# Side-chain swaps in a minibinder against a branched-chain amino acid ABC transporter ATPase

The target ATPase, possibly a single domain of it: MNMTDALLKLEHLDTFYGPVQVHFDVNFEVGRGRIVSLLGGNASGKSTTMKLILGLMRPKRGIVRFDGDDVTALATPQRVRRGIAAVPEARRLFGDMSVRENLLMGAYTRGDRMAVAEDYARVLDLFPRVRERLTQRAGTLSGGEQQMLAMARALMARPKLICMDEPTMGLSPLYVDKVLELIDAINKQGVTVFMVEQNASLALEIAHYGYVLQTGRVVLEGPARALLDDERIRDAYLGGEVAA

The starting 69-residue minibinder: MTELEKFMKAQGLKTDEDIEKFHEENKDKLVKIFYSVMFIPPENREEKIKLFKLLLQIVLLKMEIQARR

Modelled complex:
Amino acid sequence: MNMTDALLKLEHLDTFYGPVQVHFDVNFEVGRGRIVSLLGGNASGKSTTMKLILGLMRPKRGIVRFDGDDVTALATPQRVRRGIAAVPEARRLFGDMSVRENLLMGAYTRGDRMAVAEDYARVLDLFPRVRERLTQRAGTLSGGEQQMLAMARALMARPKLICMDEPTMGLSPLYVDKVLELIDAINKQGVTVFMVEQNASLALEIAHYGYVLQTGRVVLEGPARALLDDERIRDAYLGGEVAA
Amino acid sequence: MTELEKFMKAQGLKTDEDIEKFHEENKDKLVKIFYSVMFIPPENREEKIKLFKLLLQIVLLKMEIQARR
């Protein structure tokens, strides 16, 4: 029995924007049922990593492996059909559409009507703030409520892997705590989570494992508890990541 | 005439079957636009968002059609 089967693996990735290299032999993996965080500041390459996983960019060299298959050459729709969903930075809701309409957009590729209805009910139970506001325009939600809706929308795809791009950014401390609790709850329902974050202490509180990306290289990795105590983490991220 | 009705007329979407076929033929396009709008701001982002909203309204109509069955 293989106890370390990875749902997502990035193998030897070199990635460029034109002549500028942004990933240098990047390797990491996300174990099934785990919460894994990629930590990095501005210009670390963490946003590029998200695009590579989603098929919005291609590496010059290396492999993206998902659920045991090499998906490097697959376009985004094929990756999404295999079970990848994402929560983008800055929520990216359709503000003049209703909460309900935004939520149901997460299921736009699905034709399994009964299963969609089941997931809709389950997601509403997990996100009561979203359930309370279904007819409201999404743009009138608070930032924290918009983040919750974006997460709920991603779950409507019934993903194997949910990728979150800085899910706590710009939120009040109260909403940061609520979003972290929701990420943990999503994971406990069996969804594998990959998240990129700048605030190491917040991300590592709920993650099982972490990678530190610096100037396009993975410079540190380990169990989240070990990383929380690592002085290199404190040196790399002490500037500004604690909103207190 | 709403923007959705204008779009559906221009696309020849008259029946429930037309709507379902349109969704099936365009769902990969929907995924591509969705993720590019969400992660890579395009040069003509506002036009892509407008088109995407129309395509999503068609998806919602398809879901309603299937719910009636």
């Amino acid at each position: 029995m293989n106890m370390t089967d990875a749902l997502l693996k990035l193998e030897h990735l070199d990635t460029f924007y034109g002549p500028v290299q942004v990933h240098f032999d990047v390797n990491f993996e996300v174990g099934r049922g785990r919460i894994v965080s990629l930590l990095g500041g501005n210009a670390s390459g963490k946003s590029t990593t998200m695009k590579l996983i989603l098929g919005l960019m291609r590496p010059k060299r290396g492999i993206v492996r998902f659920d045991g298959d090499d998906v490097t050459a697959l376009a985004t729709p094929q990756r999404v059909r295999r079970g990848i969903a994402a929560v983008p930075e800055a929520r990216r809701l359709f503000g003049d559409m209703s909460v309900r309409e935004n939520l149901l957009m997460g299921a736009y590729t699905r034709g399994d009507r009964m299963a969609v209805a089941e997931d809709y009910a389950r997601v509403l139970d997990l996100f009561p703030r979203v359930r309370e506001r279904l007819t409201q325009r999404a743009g009138t939600l608070s930032g924290g409520e918009q983040q919750m809706l974006a997460m709920a929308r991603a779950l409507m795809a019934r993903p194997k892997l949910i990728c979150m791009d800085e899910p706590t950014m710009g939120l009040s401390p109260l909403y940061v705590d609520k979003v972290l609790e929701l990420i943990d709850a999503i994971n406990k329902q069996g969804v594998t989570v990959f998240m990129v974050e700048q605030n190491a202490s917040l991300a590592l509180e709920i993650a099982h494992y972490g990678y530190v990306l610096q100037t396009g290289r993975v410079v540190l990795e380990g169990p989240a508890r070990a990383l929380l105590d690592d002085e290199r983490i404190r040196d790399a991220y002490l500037g500004g990541e604690v909103a207190a | 005439m709403t923007e959705l009705e204008k779009f559906m007329k221009a696309q020849g979407l008259k029946t429930d079957e037309d709507i379902e076929k349109f969704h099936e033929e365009n769902k990969d396009k929907l995924v591509k636009i969705f993720y590019s709008v969400m992660f890579i701001p395009p040069e003509n982002r506002e036009e892509k968002i407008k088109l995407f909203k129309l395509l999503l309204q068609i998806v919602l109509l398809k879901m309603e059609i299937q719910a009636r069955r």

The target site combines helical residues, including Leu54, Pro77, Met105 and Tyr108, with a strand carrying Ala86 and loop residues such as Arg92 and Phe94. The binder faces it with its second and third helices.

All structures and outcomes here are computed predictions, and none comes from an experiment. Each design makes swaps in the template, meaning the best binder so far, and is compared with it.

## Tyr35→Gln + Met38→Ile + Ile40→Val + Lys62→Arg

What do these swaps do to the starting binder? Predicted binding is reduced, and the template stays.

In the template, Tyr35 lies against target Leu54, Thr76 and Val80 and hydrogen-bonds to the Ala86 backbone. Met38 touches target Pro88, Arg92 and Phe94, Ile40 grazes target Leu56, and Lys62 bonds to the backbone of target Arg110. The variant cannot be placed reliably. Losing the tyrosine ring is a plausible cost, but no swap is isolated.

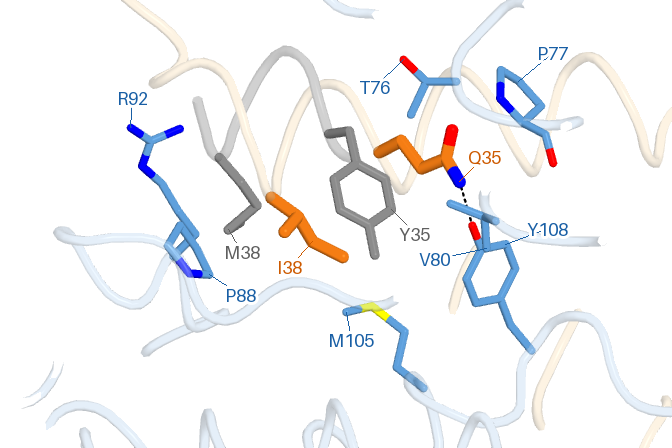
Tyr35→Gln and Met38→Ile near target Thr76, Val80, Pro88 and Arg92, with old side chains gray, new ones orange and target residues blue. Each close-up shows one of several predicted models, with close polar atoms joined by dashes; the text follows the consensus of the predictions, so the two can differ.

## Val31→Pro

Can proline stand in for this second-helix valine? The design is predicted to bind far worse.

Val31 nestles among target Thr76, Pro77, Val80 and Tyr108. Proline lacks the backbone NH that a helix uses for hydrogen bonding, so it probably distorts this stretch. No dependable bound arrangement emerges.

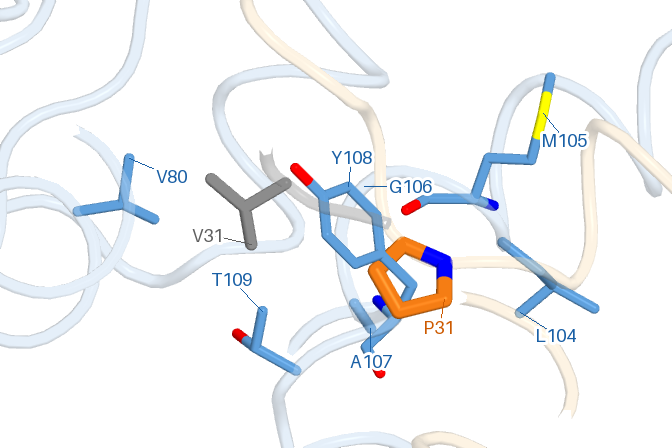
Val31→Pro, overlaid on the template's pose, near target Val80 and Tyr108.

## Phe52→Leu

What follows when a third-helix ring becomes a smaller, branched side chain? Predicted binding is greatly improved, and this design becomes the template.

Both residues touch target Phe94. Elsewhere, binder Leu56 gains target Tyr108 and binder Met63 gains target Leu104, while binder Phe34 and Met38 lose contact with Phe94. Leucine may let the third helix settle more snugly while keeping the patch hydrophobic.

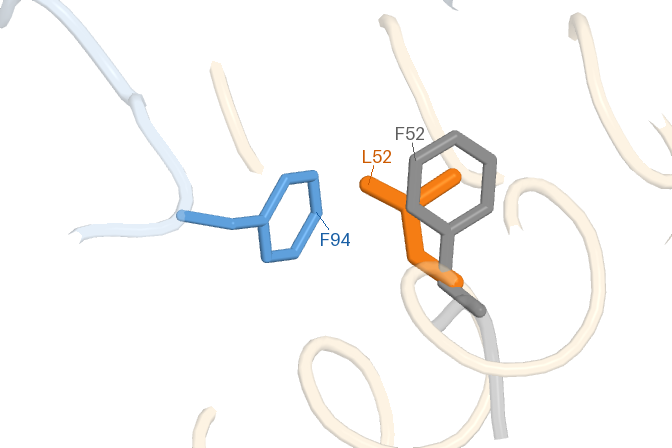
Phe52→Leu beside target Phe94.

## Asp28→Val + Met38→Glu

How does the second helix fare with an acid removed at 28 and another added at 38? The design is predicted to bind better, and both swaps carry forward.

Val28 still rests on target Pro77 but gives up aspartate's salt bridge to target Arg81. Glu38 keeps methionine's contacts with target Pro88 and Arg92 and adds a salt bridge to that arginine, which binder Val37 now touches too. The new charge pair may outweigh the old one, though this design alone cannot separate the swaps.

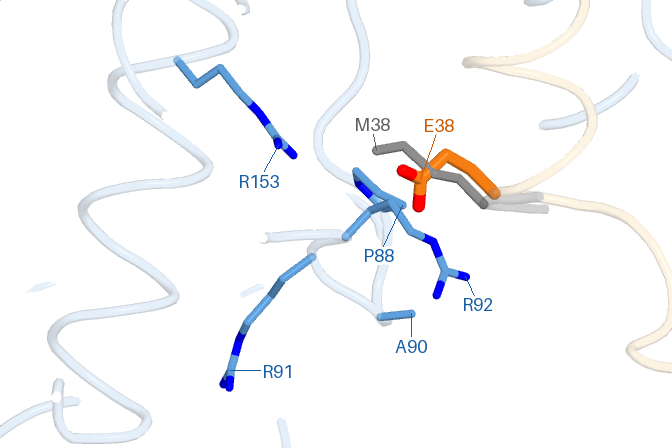
Met38→Glu near target Pro88 and Arg92.

## Glu38→Gln

Does a neutral amide of similar shape serve as well as the acid? Predicted binding is sharply reduced.

Gln38 still lies against target Pro88 and Arg92, but a backbone hydrogen bond replaces the salt bridge, and binder Val37 loses the arginine. With size nearly constant, charge is the likely difference.

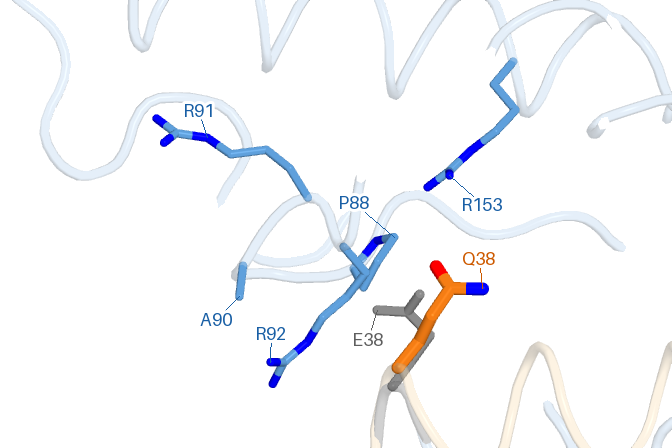
Glu38→Gln near target Pro88 and Arg92.

## Glu38→Met

What if methionine returns while Val28 stays? This design is predicted to bind much worse, so the template keeps Glu38.

Met38 touches target Pro88 and Arg92 and also reaches Phe94, but the salt bridge and binder Val37's contact disappear. In this template, the extra nonpolar contact apparently cannot replace the charge pair.

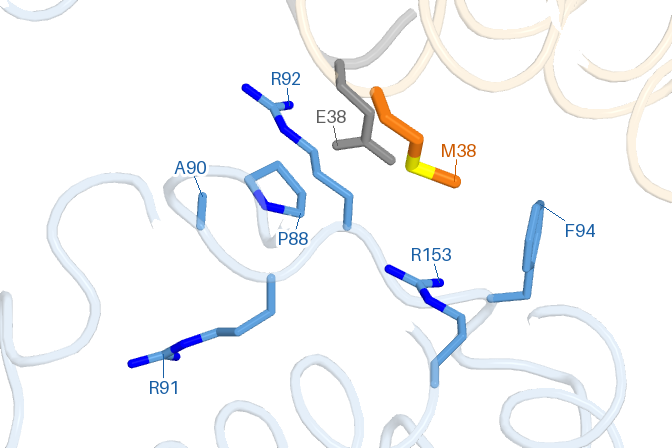
Glu38→Met near target Pro88, Arg92 and Phe94.

## Arg45→Glu

What does reversing this third-helix charge do? It greatly reduces predicted binding.

Binder Arg45 sits near target Arg92, so an acid might seem a way to turn repulsion into attraction. Yet the variant has no trustworthy placement, and the contacts do not explain the result.

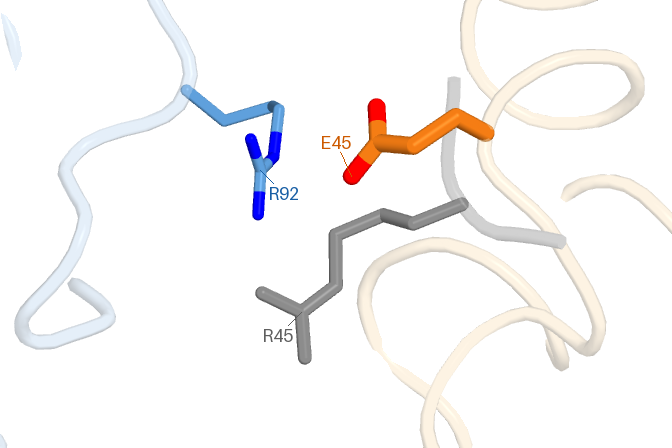
Arg45→Glu, overlaid on the template's pose, beside target Arg92.

## Phe34→Ser + Glu64→Asp

How does the binder respond to shorter side chains at both positions? It is predicted to bind far worse.

Phe34 leans on target Tyr108 in the template, whereas Glu64 has no consistent target partner. The new complex is too uncertain to read. Replacing an interface ring with a small polar group is the likelier cause, although aspartate also favors helices less than glutamate does.

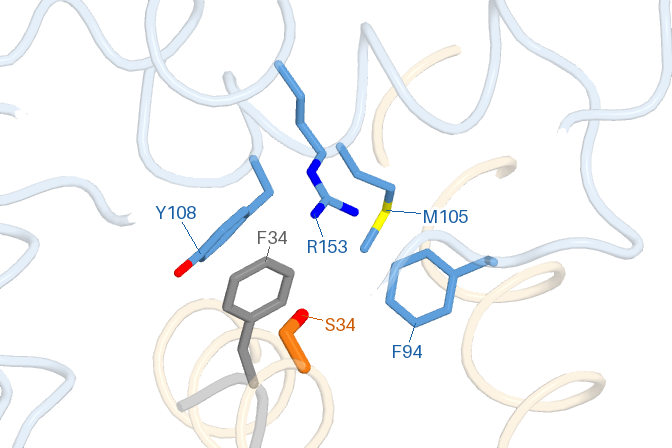
Phe34→Ser among target Phe94, Met105, Tyr108 and Arg153.

## Lys32→Leu + Gln66→Thr

What comes of trading these long polar residues for branched ones? Predicted binding is strongly reduced.

Lys32 lies along target Pro77, and Gln66 only brushes target Arg113. The variant's position on the target is unresolved, and these modest contacts do not account for so large a loss.

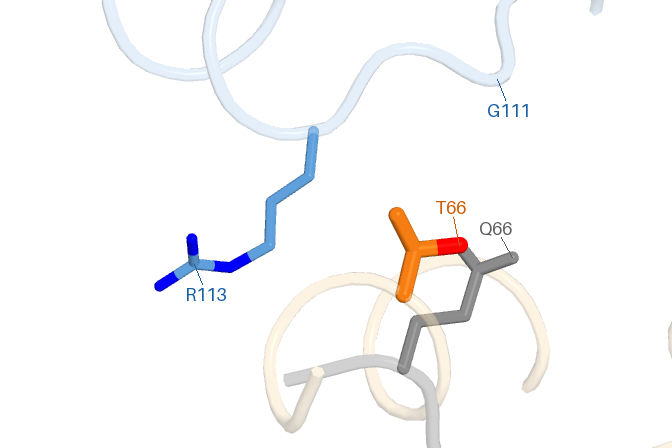
Gln66→Thr near target Gly111 and Arg113.

## Phe39→Tyr

What difference does a hydroxyl on this ring make? The design is predicted to bind much worse.

Phe39 sits among target Met50, Lys51, Leu54 and Leu56, a largely nonpolar patch. A hydroxyl could crowd it or be buried without a partner, though there is no reliable complex to confirm either.

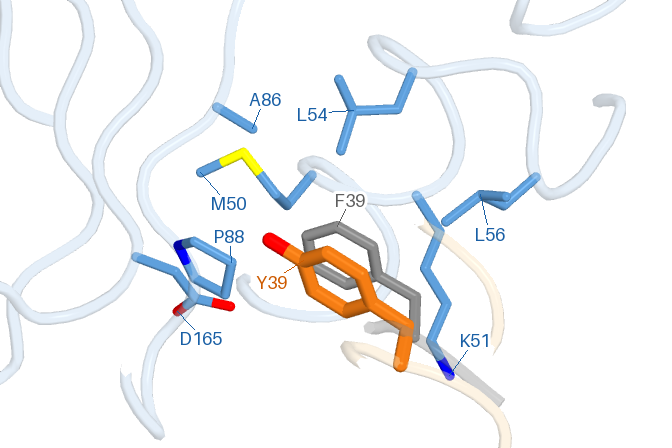
Phe39→Tyr among target Met50, Lys51, Leu54 and Leu56.

## Val31→Pro + Val59→Trp

Does proline at 31 fare differently alongside tryptophan at 59? Predicted binding is again greatly reduced.

Both valines touch target Tyr108, and Val31 also meets target Pro77 and Val80. The variant finds no clear seat. Proline was damaging by itself, so this says little about tryptophan.

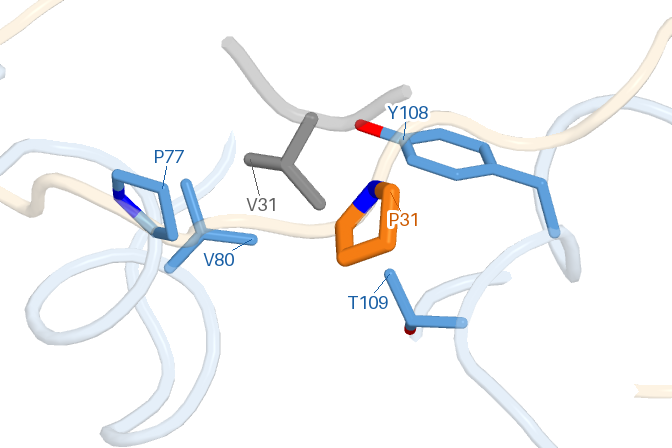
Val31→Pro, overlaid on the template's pose, near target Pro77, Val80 and Tyr108.

## Leu30→Tyr + Glu38→Met + Leu55→Phe + Val59→Tyr

What happens when three aromatic rings arrive together with methionine at 38? Predicted binding is improved, and all four swaps enter the template.

Leu30 and Val59 touch target Tyr108, and both tyrosines keep that contact. Tyr30 adds packing and a backbone hydrogen bond with target Met105. Tyr59 rests on target Ala107 and bonds to the backbones of Ala107 and Arg110. Phe55 reaches Tyr108, where leucine has no steady contact, while binder Val31 and Phe34 let go of it.

Met38 forfeits the salt bridge to target Arg92. Since that swap alone is costly, the aromatic swaps probably more than compensate as a group, with their individual shares unknown.

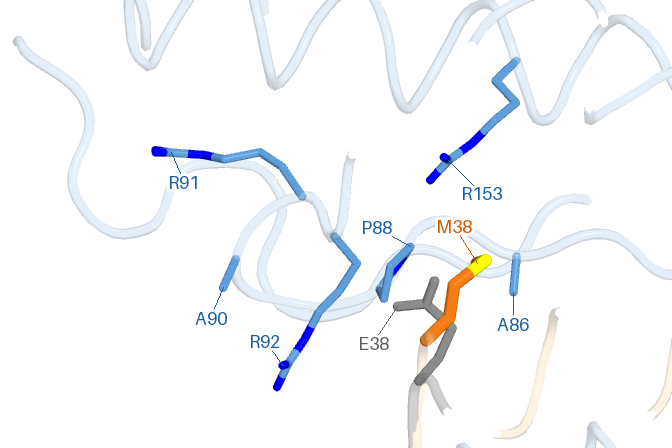
Glu38→Met near target Ala86, Pro88 and Arg92.

## Lys32→Leu + Phe34→Glu + Tyr35→Trp + Leu52→Tyr

How does the new template take these changes in size and charge? The design is predicted to bind far worse.

In the template, Lys32 meets target Pro77, Phe34 and Leu52 cover target Phe94 and Met105, and Tyr35 bonds to the backbone of target Ala86. The variant's contacts cannot be assigned with confidence. An acid on a hydrophobic patch or crowding by larger side chains could each contribute.

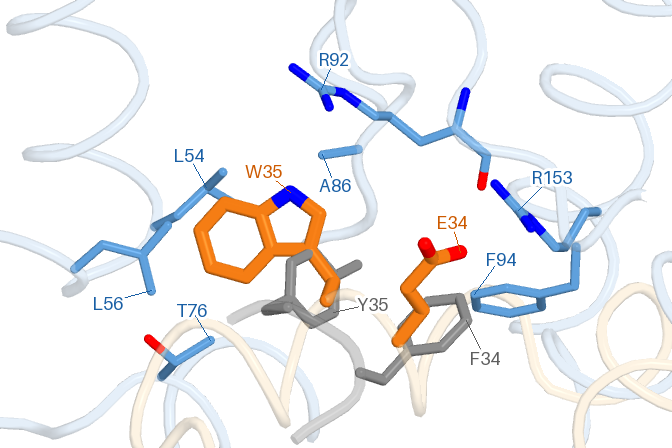
Tyr35→Trp and Phe34→Glu, overlaid on the template's pose, near target Leu54, Ala86, Phe94 and Arg153.

## Leu56→Asn

Does a polar residue of similar size suit binder position 56? Predicted binding is reduced.

The leucine contacts target Glu101, Leu104 and Met105. Asparagine hydrogen-bonds to the Glu101 backbone but packs only against Met105. The new bond seems insufficient to repay the lost hydrophobic contact.

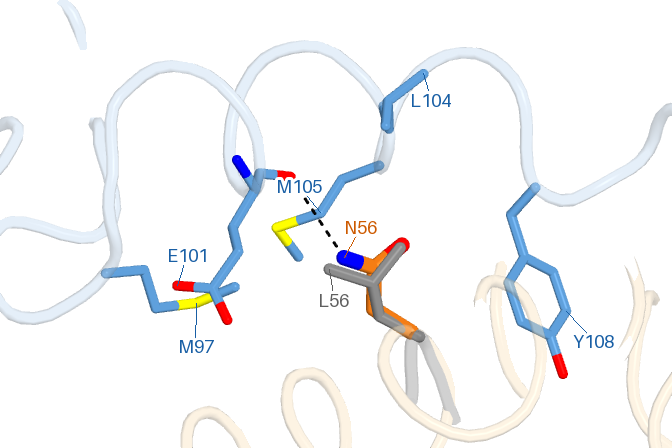
Binder Leu56→Asn near target Glu101, Leu104 and Met105.

## Tyr59→Phe

What does removing this hydroxyl do? Predicted binding is essentially unchanged, and the template retains Tyr59.

Phe59 keeps the packing against target Ala107 and Tyr108 but loses tyrosine's hydrogen bonds to the target backbone. The ring therefore appears to matter more than its hydroxyl, perhaps because those bonds merely replace bonds to water.

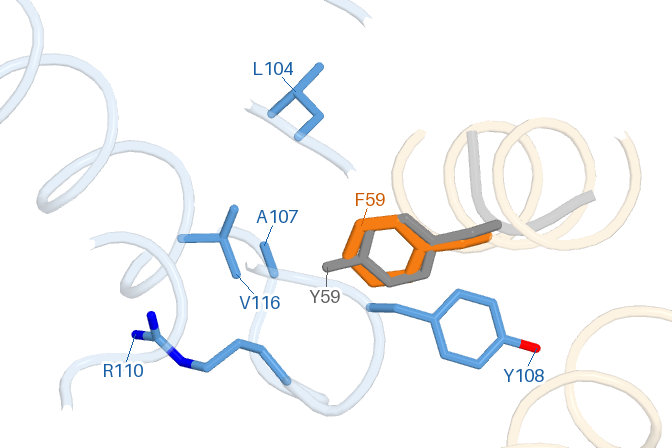
Tyr59→Phe near target Ala107, Tyr108 and Arg110.

## What this target wants from a binder

The best design carries Asp28→Val + Leu30→Tyr + Phe52→Leu + Leu55→Phe + Val59→Tyr and is predicted to bind far better than the start.

Its sequence: MTELEKFMKAQGLKTDEDIEKFHEENKVKYVKIFYSVMFIPPENREEKIKLLKLFLQIYLLKMEIQARR

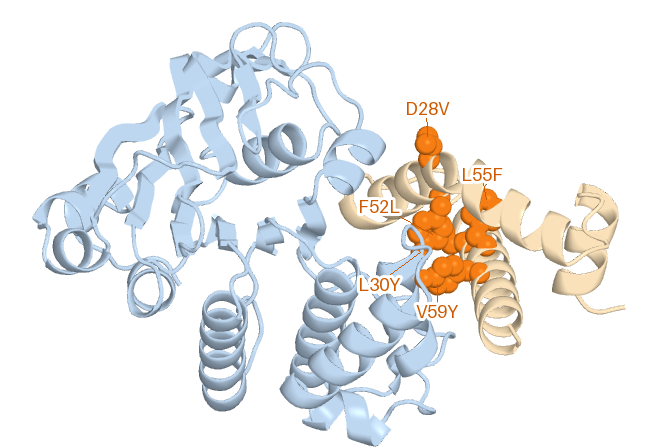
The final complex, with the target pale blue, the binder pale orange and side chains that differ from the start as orange spheres.

On the binder's second helix, the predictions favor a hydrophobic face: Val31 against target Pro77 and Val80, Phe34 by target Phe94 and Met105, Tyr35 reaching the backbone of target Ala86, and Phe39 by target Met50 and Leu54. At 38, glutamate facing target Arg92 beats glutamine and methionine in single swaps, although the best design has methionine and glutamate is untested alongside its added rings.

On the third helix, they favor leucine over phenylalanine at 52 and over asparagine at 56. Aromatic residues at 55 and 59, together with one at 30, are favored as a group around target Tyr108, with the hydroxyl at 59 optional.

The predictions argue against proline at 31, tyrosine at 39 and glutamate at 45, and, from combined swaps only, against replacing Phe34 or Tyr35. Overall, they reward well-fitted nonpolar packing more consistently than extra hydrogen bonds.